# Mutating a nanobody against a DNA polymerase III epsilon-family exonuclease

The target is an exonuclease of the DNA polymerase III epsilon subunit family, from Anaerofustis.

Target sequence: MNIMMDFKYRKYKGKDMFDFPEDYTVIDIETTGLNPDENEIIEVGAVKVRDRKIVDEFSSFVSPKKDIISPEIRKLTGIDEAMIEGADQIEDVIPRFNEFIDGEILLGHNVNFDINFLYDNYERYSDFYLSNDYVDLLKISRKLSPEFENHKLETVLKKLGIKVDQQHRAVSDCIDAHHCFEKYRETIIAQYGDVSVYKMIFNL

Starting nanobody, numbered sequentially along the chain: EVQLVESGGGLVQAGGSLGLSCSASGLDIFLNLMGWYRQAPGKQREFVARINILAITDYADTVKGRFTISRDNAKNTVYLQMNSLKPEDTAVYYCSSRWGDEAEYWGQGTLVTVSS

Backbone model:
Amino acid sequence: MNIMMDFKYRKYKGKDMFDFPEDYTVIDIETTGLNPDENEIIEVGAVKVRDRKIVDEFSSFVSPKKDIISPEIRKLTGIDEAMIEGADQIEDVIPRFNEFIDGEILLGHNVNFDINFLYDNYERYSDFYLSNDYVDLLKISRKLSPEFENHKLETVLKKLGIKVDQQHRAVSDCIDAHHCFEKYRETIIAQYGDVSVYKMIFNL
Amino acid sequence: EVQLVESGGGLVQAGGSLGLSCSASGLDIFLNLMGWYRQAPGKQREFVARINILAITDYADTVKGRFTISRDNAKNTVYLQMNSLKPEDTAVYYCSSRWGDEAEYWGQGTLVTVSS
């Protein structure tokens, strides 16, 4: 079994937080594979949240420079060559995406994957560094619902009784993650009145 | 520091009911995965019931429909209501607590004996 782990040092990378910010932006990417050094981003999605409600979204396909869409990736992502043919290049997507997420705390499911991929692409193809702090729904679900059979987004959605909103695949996953995150927040608030006790419990 | 103290065990006839309590100190039962396990003589400890922060519950197949786990967050106490008891339910019942994937804490147990 060949296990690839990402030990690359990312000097300006933001901080992983155990927190429930009221204002945040959910991000999700689709890629041609798992390795930021070898694989490429083919879709970027985000939804901006204010006062616990979605107020804006970002969606862009990205034309890969060298990779092709394998049958396996097509099945996993639902993205084929026709969808990314003529899509913007990563160099053109990054400035627009960066403007959308500037100053935001980022959220996602297994978001460290997305952060590392985006960080390396910012460094390679732009004059920006991705330095946003972030919160990982995967860590929240593992900590607060450790008994689930797994912590895939679809499992967490099912366990929480959340109906899926289907518009764009990356944006749809962002919306789903937002709803899961808010369900955990609502539960904590119902018990304690606010989320400040959550920070104390996590020893932040 | 962390203590889980079970109570309510005893002798009961088959078909009867019994309620167990688990009083916790040094942790917040609301945030933890709280559970009940049991161990009959000569057997391995087995899962009975659990409840998480969202009040999502799970039960072993052998107790579904007869046992109910619940909690009182204000009293920091978890309960196990056992109905329609069978001799096979005879065991020492343990309360458990888990914070994420960290080590579990266990109480000392309370004996439940179901006579035929």

None of these binders has been made or tested; all structures and binding effects are computed predictions.

## F30Y and I53L

The binder's F30, in CDR1, rests against target T187, I188, Q191 and Y192, while I53, in CDR2, meets target L144 and T187. Introduced into the starting design, F30Y and I53L produce a large predicted loss in binding. The candidate has no reliable placement on the target. An added hydroxyl or a shifted branch may disturb the fit.

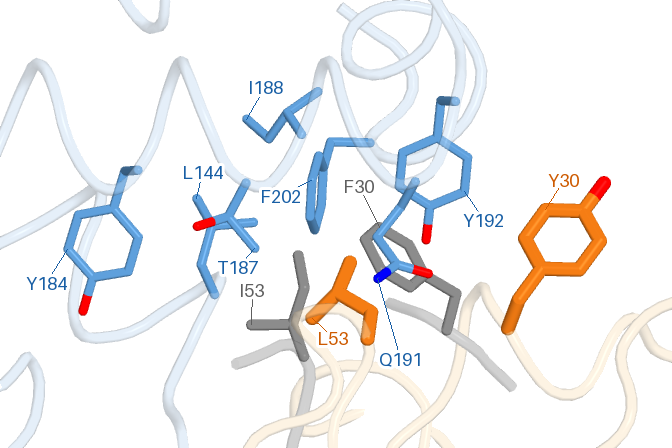
F30Y and I53L near target L144, T187, I188 and Y192, with old side chains gray, new ones orange and target residues blue. Dashes in these pictures mark polar contacts in a single prediction; only those that persist from model to model count as bonds in the text.

## I56F and G100A

Binder I56 lies against target F148 and K159, and the backbone of G100, in CDR3, hydrogen-bonds to that of target K143. For I56F with G100A, the computed binding verdict is strongly unfavorable. No dependable complex emerges. Both mutations add bulk, which this arrangement may not accommodate.

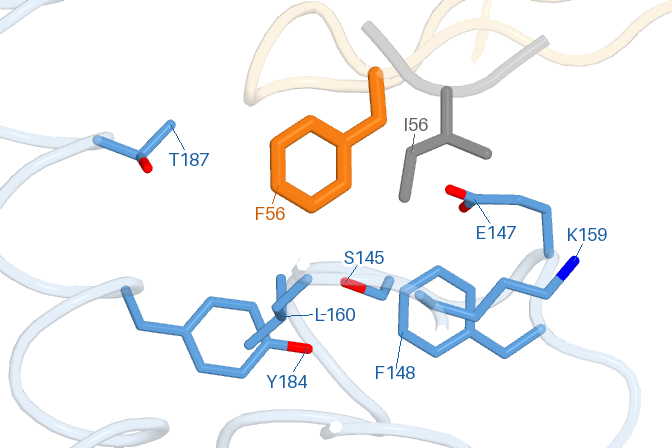
I56F near target F148 and K159.

## R50E and L54F

Binder R50 touches target E147 and hydrogen-bonds to its backbone; L54 contacts target L160, Y184 and T187. Under R50E and L54F, predicted affinity drops sharply. The binding mode becomes uncertain. Glutamate could be repelled by E147, and phenylalanine could crowd the leucine's site.

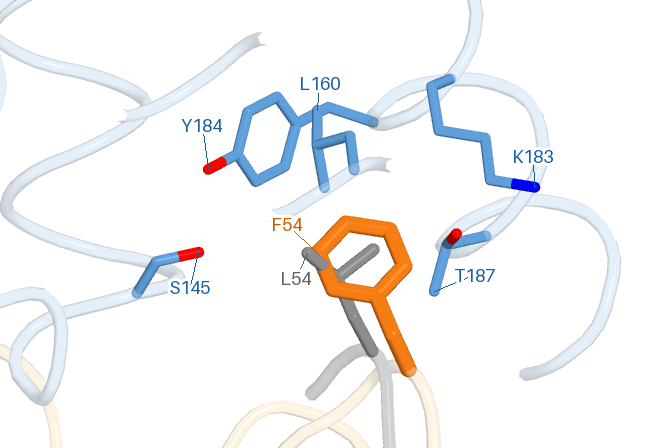
L54F near target L160, Y184 and T187.

## G100E and E102S

Both binder residues engage target K143, G100 through its backbone and E102 through a salt bridge. With G100E and E102S, the modelled hold on the target loosens greatly. No clear pose results. Serine cannot keep the salt bridge, and moving the charge to position 100 apparently does not compensate.

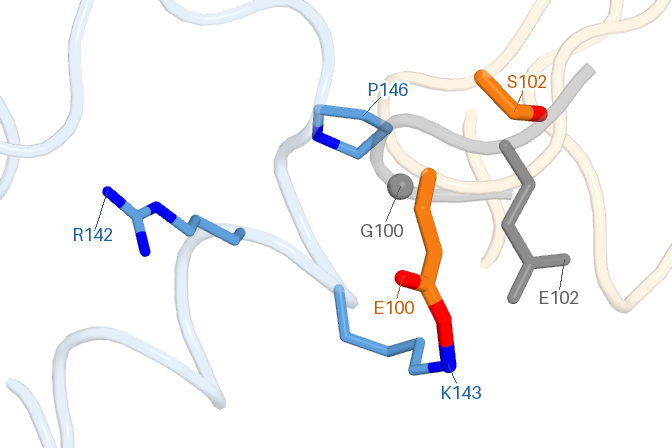
G100E and E102S near target R142, K143 and P146.

## L33D, I56N and G100F

Binder L33 covers target P146 and E147, I56 meets target F148 and K159, and G100 bonds to target K143. Introduced together, these mutations produce a large predicted loss in binding. The complex is poorly defined. Plausible costs include lost hydrophobic contact, an acid beside E147 and a bulky ring replacing glycine.

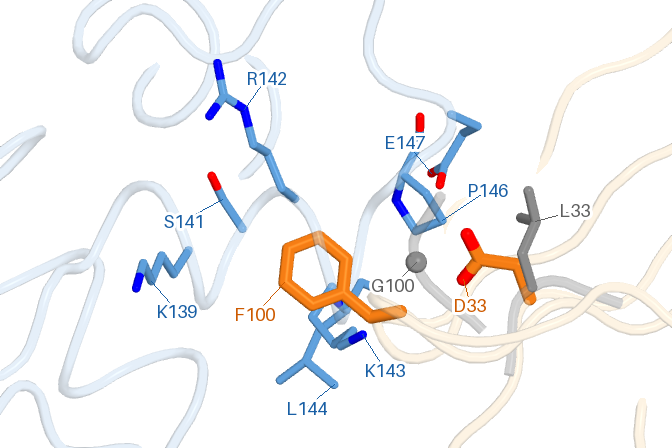
G100F and L33D, overlaid on the earlier pose, near target K143, P146 and E147.

## I53P and L54R

Binder I53 contacts target L144 and T187, and L54 contacts target L160, Y184 and T187. For I53P with L54R, the predicted verdict is strongly unfavorable. The candidate cannot be placed with confidence. Proline restricts the loop and arginine brings charge to a largely nonpolar site; either could matter. The starting sequence remains the working design.

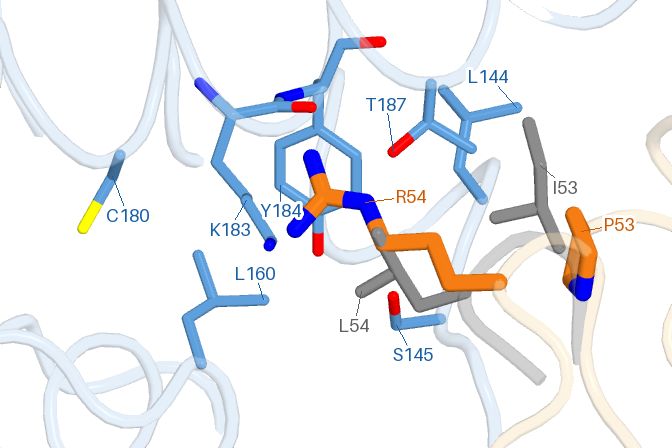
L54R and I53P, overlaid on the earlier pose, near target L144, L160, Y184 and T187.

## D28I, I53P and G100A

Binder D28 hydrogen-bonds to target Y192, I53 meets target L144 and T187, and G100 bonds to target K143. Under these three mutations, predicted affinity goes up, and the candidate becomes the working design.

The binder shifts. P53 nestles against target L144, P146 and Y198, and its backbone hydrogen-bonds to Y192 and Y198. A100 touches target K143, while I28 has no lasting partner. Binder F30 leaves target T187 and Q191 for V197 and a backbone hydrogen bond to Y198. Binder L31 also reaches Y198, and L54 leaves target L160.

Engaging Y198 may explain the gain, though no mutation can be credited alone. I53P and G100A both appeared in losing candidates, so the accompanying mutations matter.

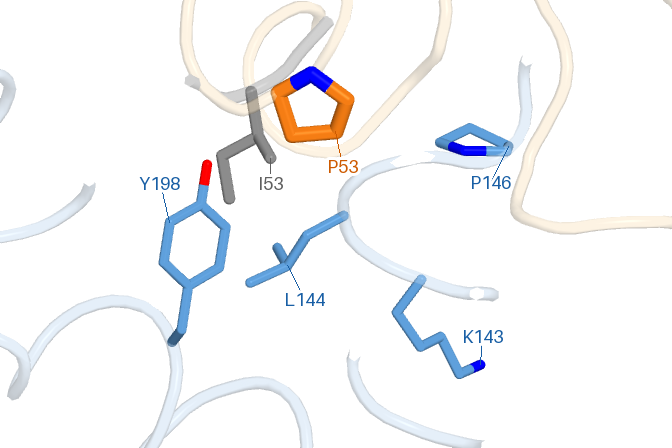
I53P near target L144, P146 and Y198, with the old binder overlaid on the new pose.

## F30R, R50Y and A100I

Binder F30 now contacts target Y192, V197 and Y198, R50 lies against target E147, and A100 touches target K143. With F30R, R50Y and A100I, the predicted hold loosens greatly. No trustworthy pose remains. Arginine may suit the hydrophobic patch poorly, tyrosine removes a positive charge near E147, and isoleucine may be too large.

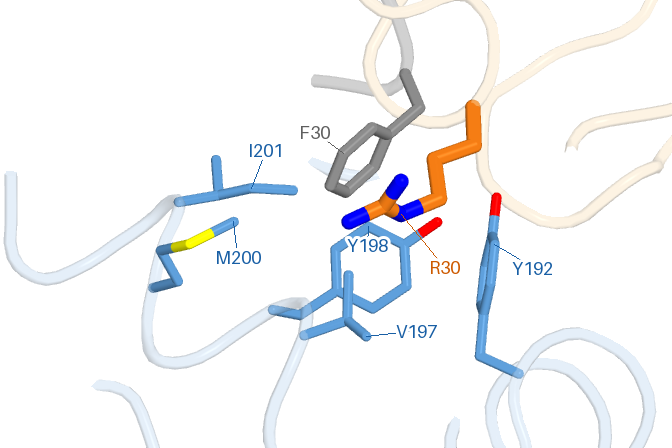
F30R near target Y192, V197 and Y198.

## P53W and L54V

Binder P53 sits against target L144, P146 and Y198, and L54 against target L144, Y184, T187 and I188. Introduced into the working design, P53W and L54V produce a large computed loss in binding. The binder's position is unresolved. Tryptophan may overfill one site while valine underfills the next.

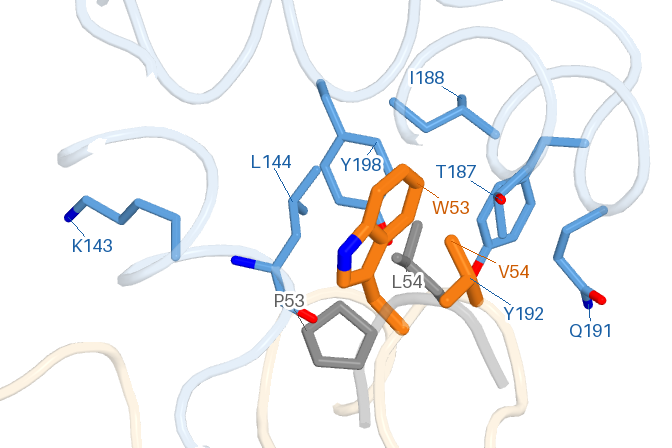
P53W and L54V, overlaid on the earlier pose, near target L144, T187, I188 and Y198.

## F30M and W99R

Binder F30 contacts target Y192, V197 and Y198, and W99 leans on target F202. For F30M with W99R, the predicted verdict is favorable, and both are carried forward.

M30 keeps the same partners, without the backbone hydrogen bond to Y198. R99 only grazes target P146, and binder A100 moves from target K143 to R142 and P146. Flexible methionine may fit the patch well, or CDR3 may settle better without tryptophan; the contacts do not decide the matter.

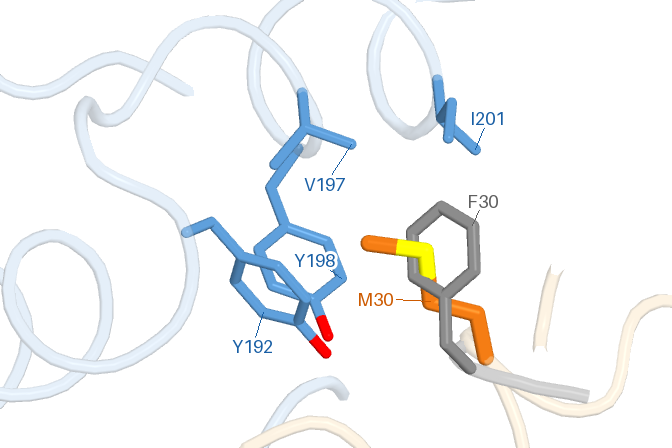
F30M near target Y192, V197 and Y198.

## N32Y and E104P

Neither binder N32, in CDR1, nor E104, in CDR3, makes sustained contact with the target. Under N32Y and E104P, predicted affinity goes up, and both join the working design. The new residues also lack steady partners, so contacts do not explain the gain. An effect on loop shape is possible.

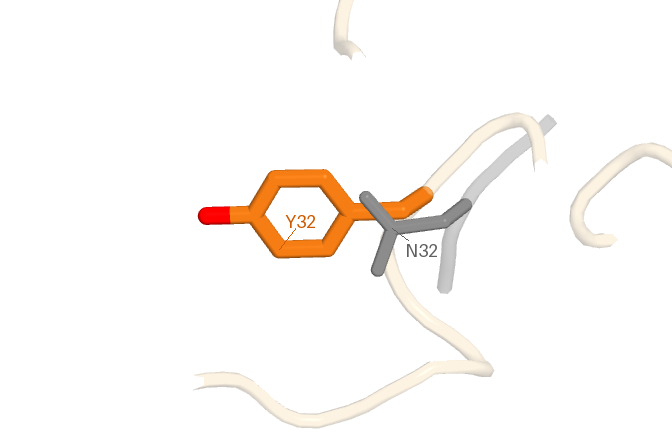
N32Y, with no target residue close enough to be drawn.

## M30E, L31F and L54T

Binder M30 rests on target V197 and Y198, L31 on target I201 and F202, and L54 on target L144, Y184, T187 and I188. With M30E, L31F and L54T, the modelled hold loosens greatly. The binder adopts another pose, where E30 and F31 have no steady partners and T54 hydrogen-bonds to target N203. Making two hydrophobic anchors polar probably undermines the previous arrangement.

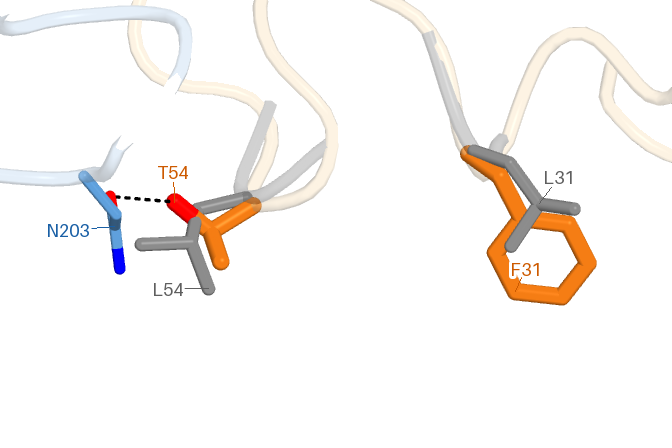
L54T and L31F, with target N203 drawn and the old binder overlaid on the new pose.

## N52D and A55P

Binder N52 hydrogen-bonds to target E147 and the backbone of L144, while A55 just brushes target Q191 and Y192. Introduced into the working design, N52D and A55P produce a large predicted loss in binding. No convincing complex forms in the prediction. Aspartate lacks asparagine's side-chain hydrogen-bond donor and may repel E147; proline may also distort CDR2.

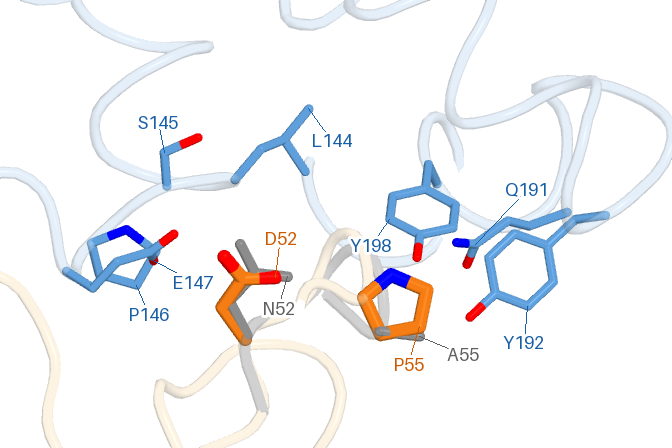
N52D and A55P, overlaid on the earlier pose, near target L144, E147, Q191 and Y192.

## P53V and R98K

Binder P53 contacts target L144 and P146, with a backbone hydrogen bond to Y198, and R98 hydrogen-bonds to the backbone of target P146. For P53V with R98K, the computed verdict is strongly unfavorable. V53 instead touches target I201 and bonds through its backbone to Y192. K98 has no steady partner, and binder N52 loses its bond to target L144. The network around L144 and P146 seems to need more than preserved hydrophobicity and charge.

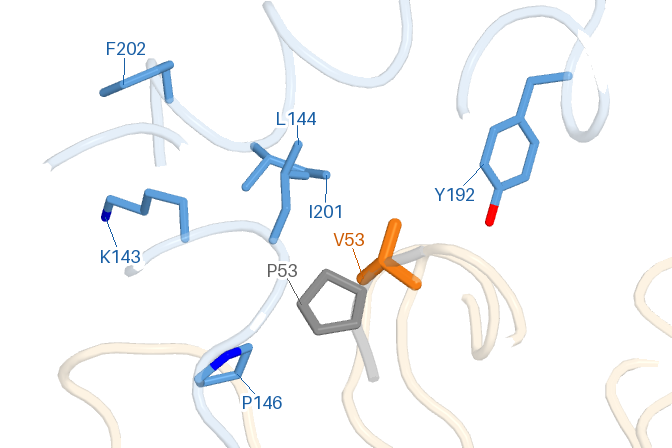
P53V near target L144, P146, Y192 and I201.

## L31Y and R99K

Binder L31 lies against target I201 and F202, and R99 skims target P146. Under L31Y and R99K, predicted affinity falls steeply. The binder relocates: Y31 meets target Q167 and H168, while K99 contacts target G78 and M83 and bonds to the backbone of Q167. Both candidates with a ring at position 31 change pose, suggesting a poor fit for aromatics, although neither isolates that mutation.

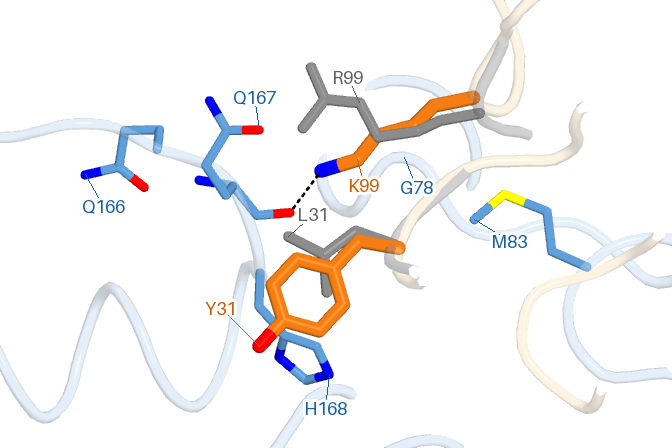
L31Y and R99K near target G78, M83, Q167 and H168, with the old binder overlaid on the new pose.

## L54N and R98H

Binder L54 fills the site at target L144, Y184, T187 and I188, and R98 bonds to the backbone of target P146. With L54N and R98H, the predicted hold loosens greatly. The pose is left in doubt. Asparagine likely suits the nonpolar site poorly, and histidine may not reach P146.

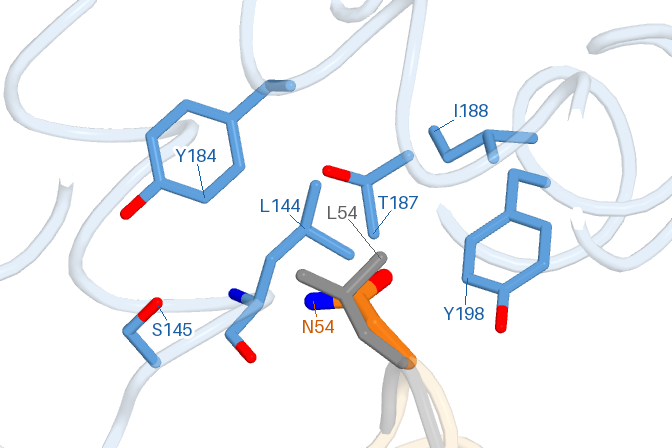
L54N, overlaid on the earlier pose, near target L144, Y184, T187 and I188.

## L33I, L54Q and D101S

Binder L33 covers target P146 and E147, L54 occupies its site by target L144 and Y184, and D101 forms a salt bridge with target R142. Introduced together, these mutations produce a large predicted loss in binding. No reliable arrangement is found. The missing salt bridge, a polar residue at 54 and altered branching at 33 could each contribute.

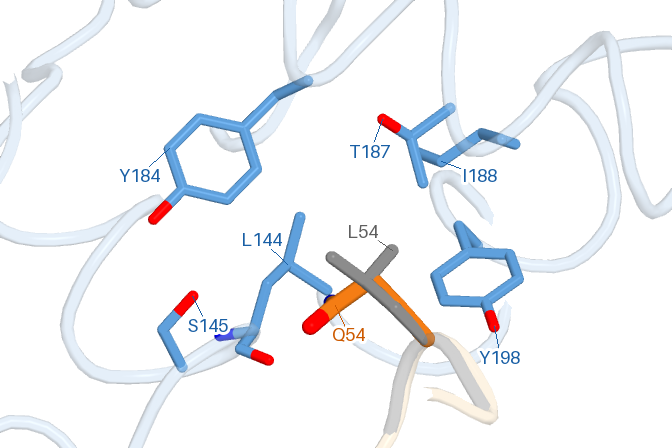
L54Q, overlaid on the earlier pose, near target L144, Y184, T187 and I188.

## What this target wants from a binder

The best design carries D28I, F30M, N32Y, I53P, W99R, G100A and E104P. It is predicted to bind far better than the starting nanobody, with a confidently modelled interface.

Final sequence: EVQLVESGGGLVQAGGSLGLSCSASGLIIMLYLMGWYRQAPGKQREFVARINPLAITDYADTVKGRFTISRDNAKNTVYLQMNSLKPEDTAVYYCSSRRADEAPYWGQGTLVTVSS

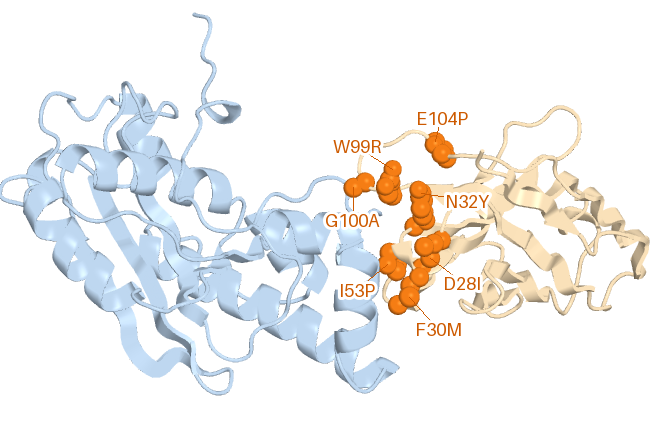
The final complex, with the target pale blue, the binder pale orange and side chains that differ from the start as orange spheres.

The predictions favor nonpolar side chains against the target's helices. Binder M30 covers target V197 and Y198, L31 covers I201 and F202, and L54 sits among L144, Y184, T187 and I188. Binder P53 fits against target L144 and P146 and bonds through its backbone to Y198.

Around the target's loop, they favor leucine at binder position 33, small alanine at 100 and well-placed polar groups. Binder N52 bonds to target L144 and E147, R50 lies against E147, R98 bonds to the P146 backbone, and D101 pairs with R142. Framework R71 adds a hydrogen bond to target Y192.

The predictions argue against charge at binder position 30, rings at 31, bulk at 100, acids near target E147 and replacing L54, since every candidate that does so fares far worse. Each candidate combines mutations, so these preferences are inferences rather than isolated effects.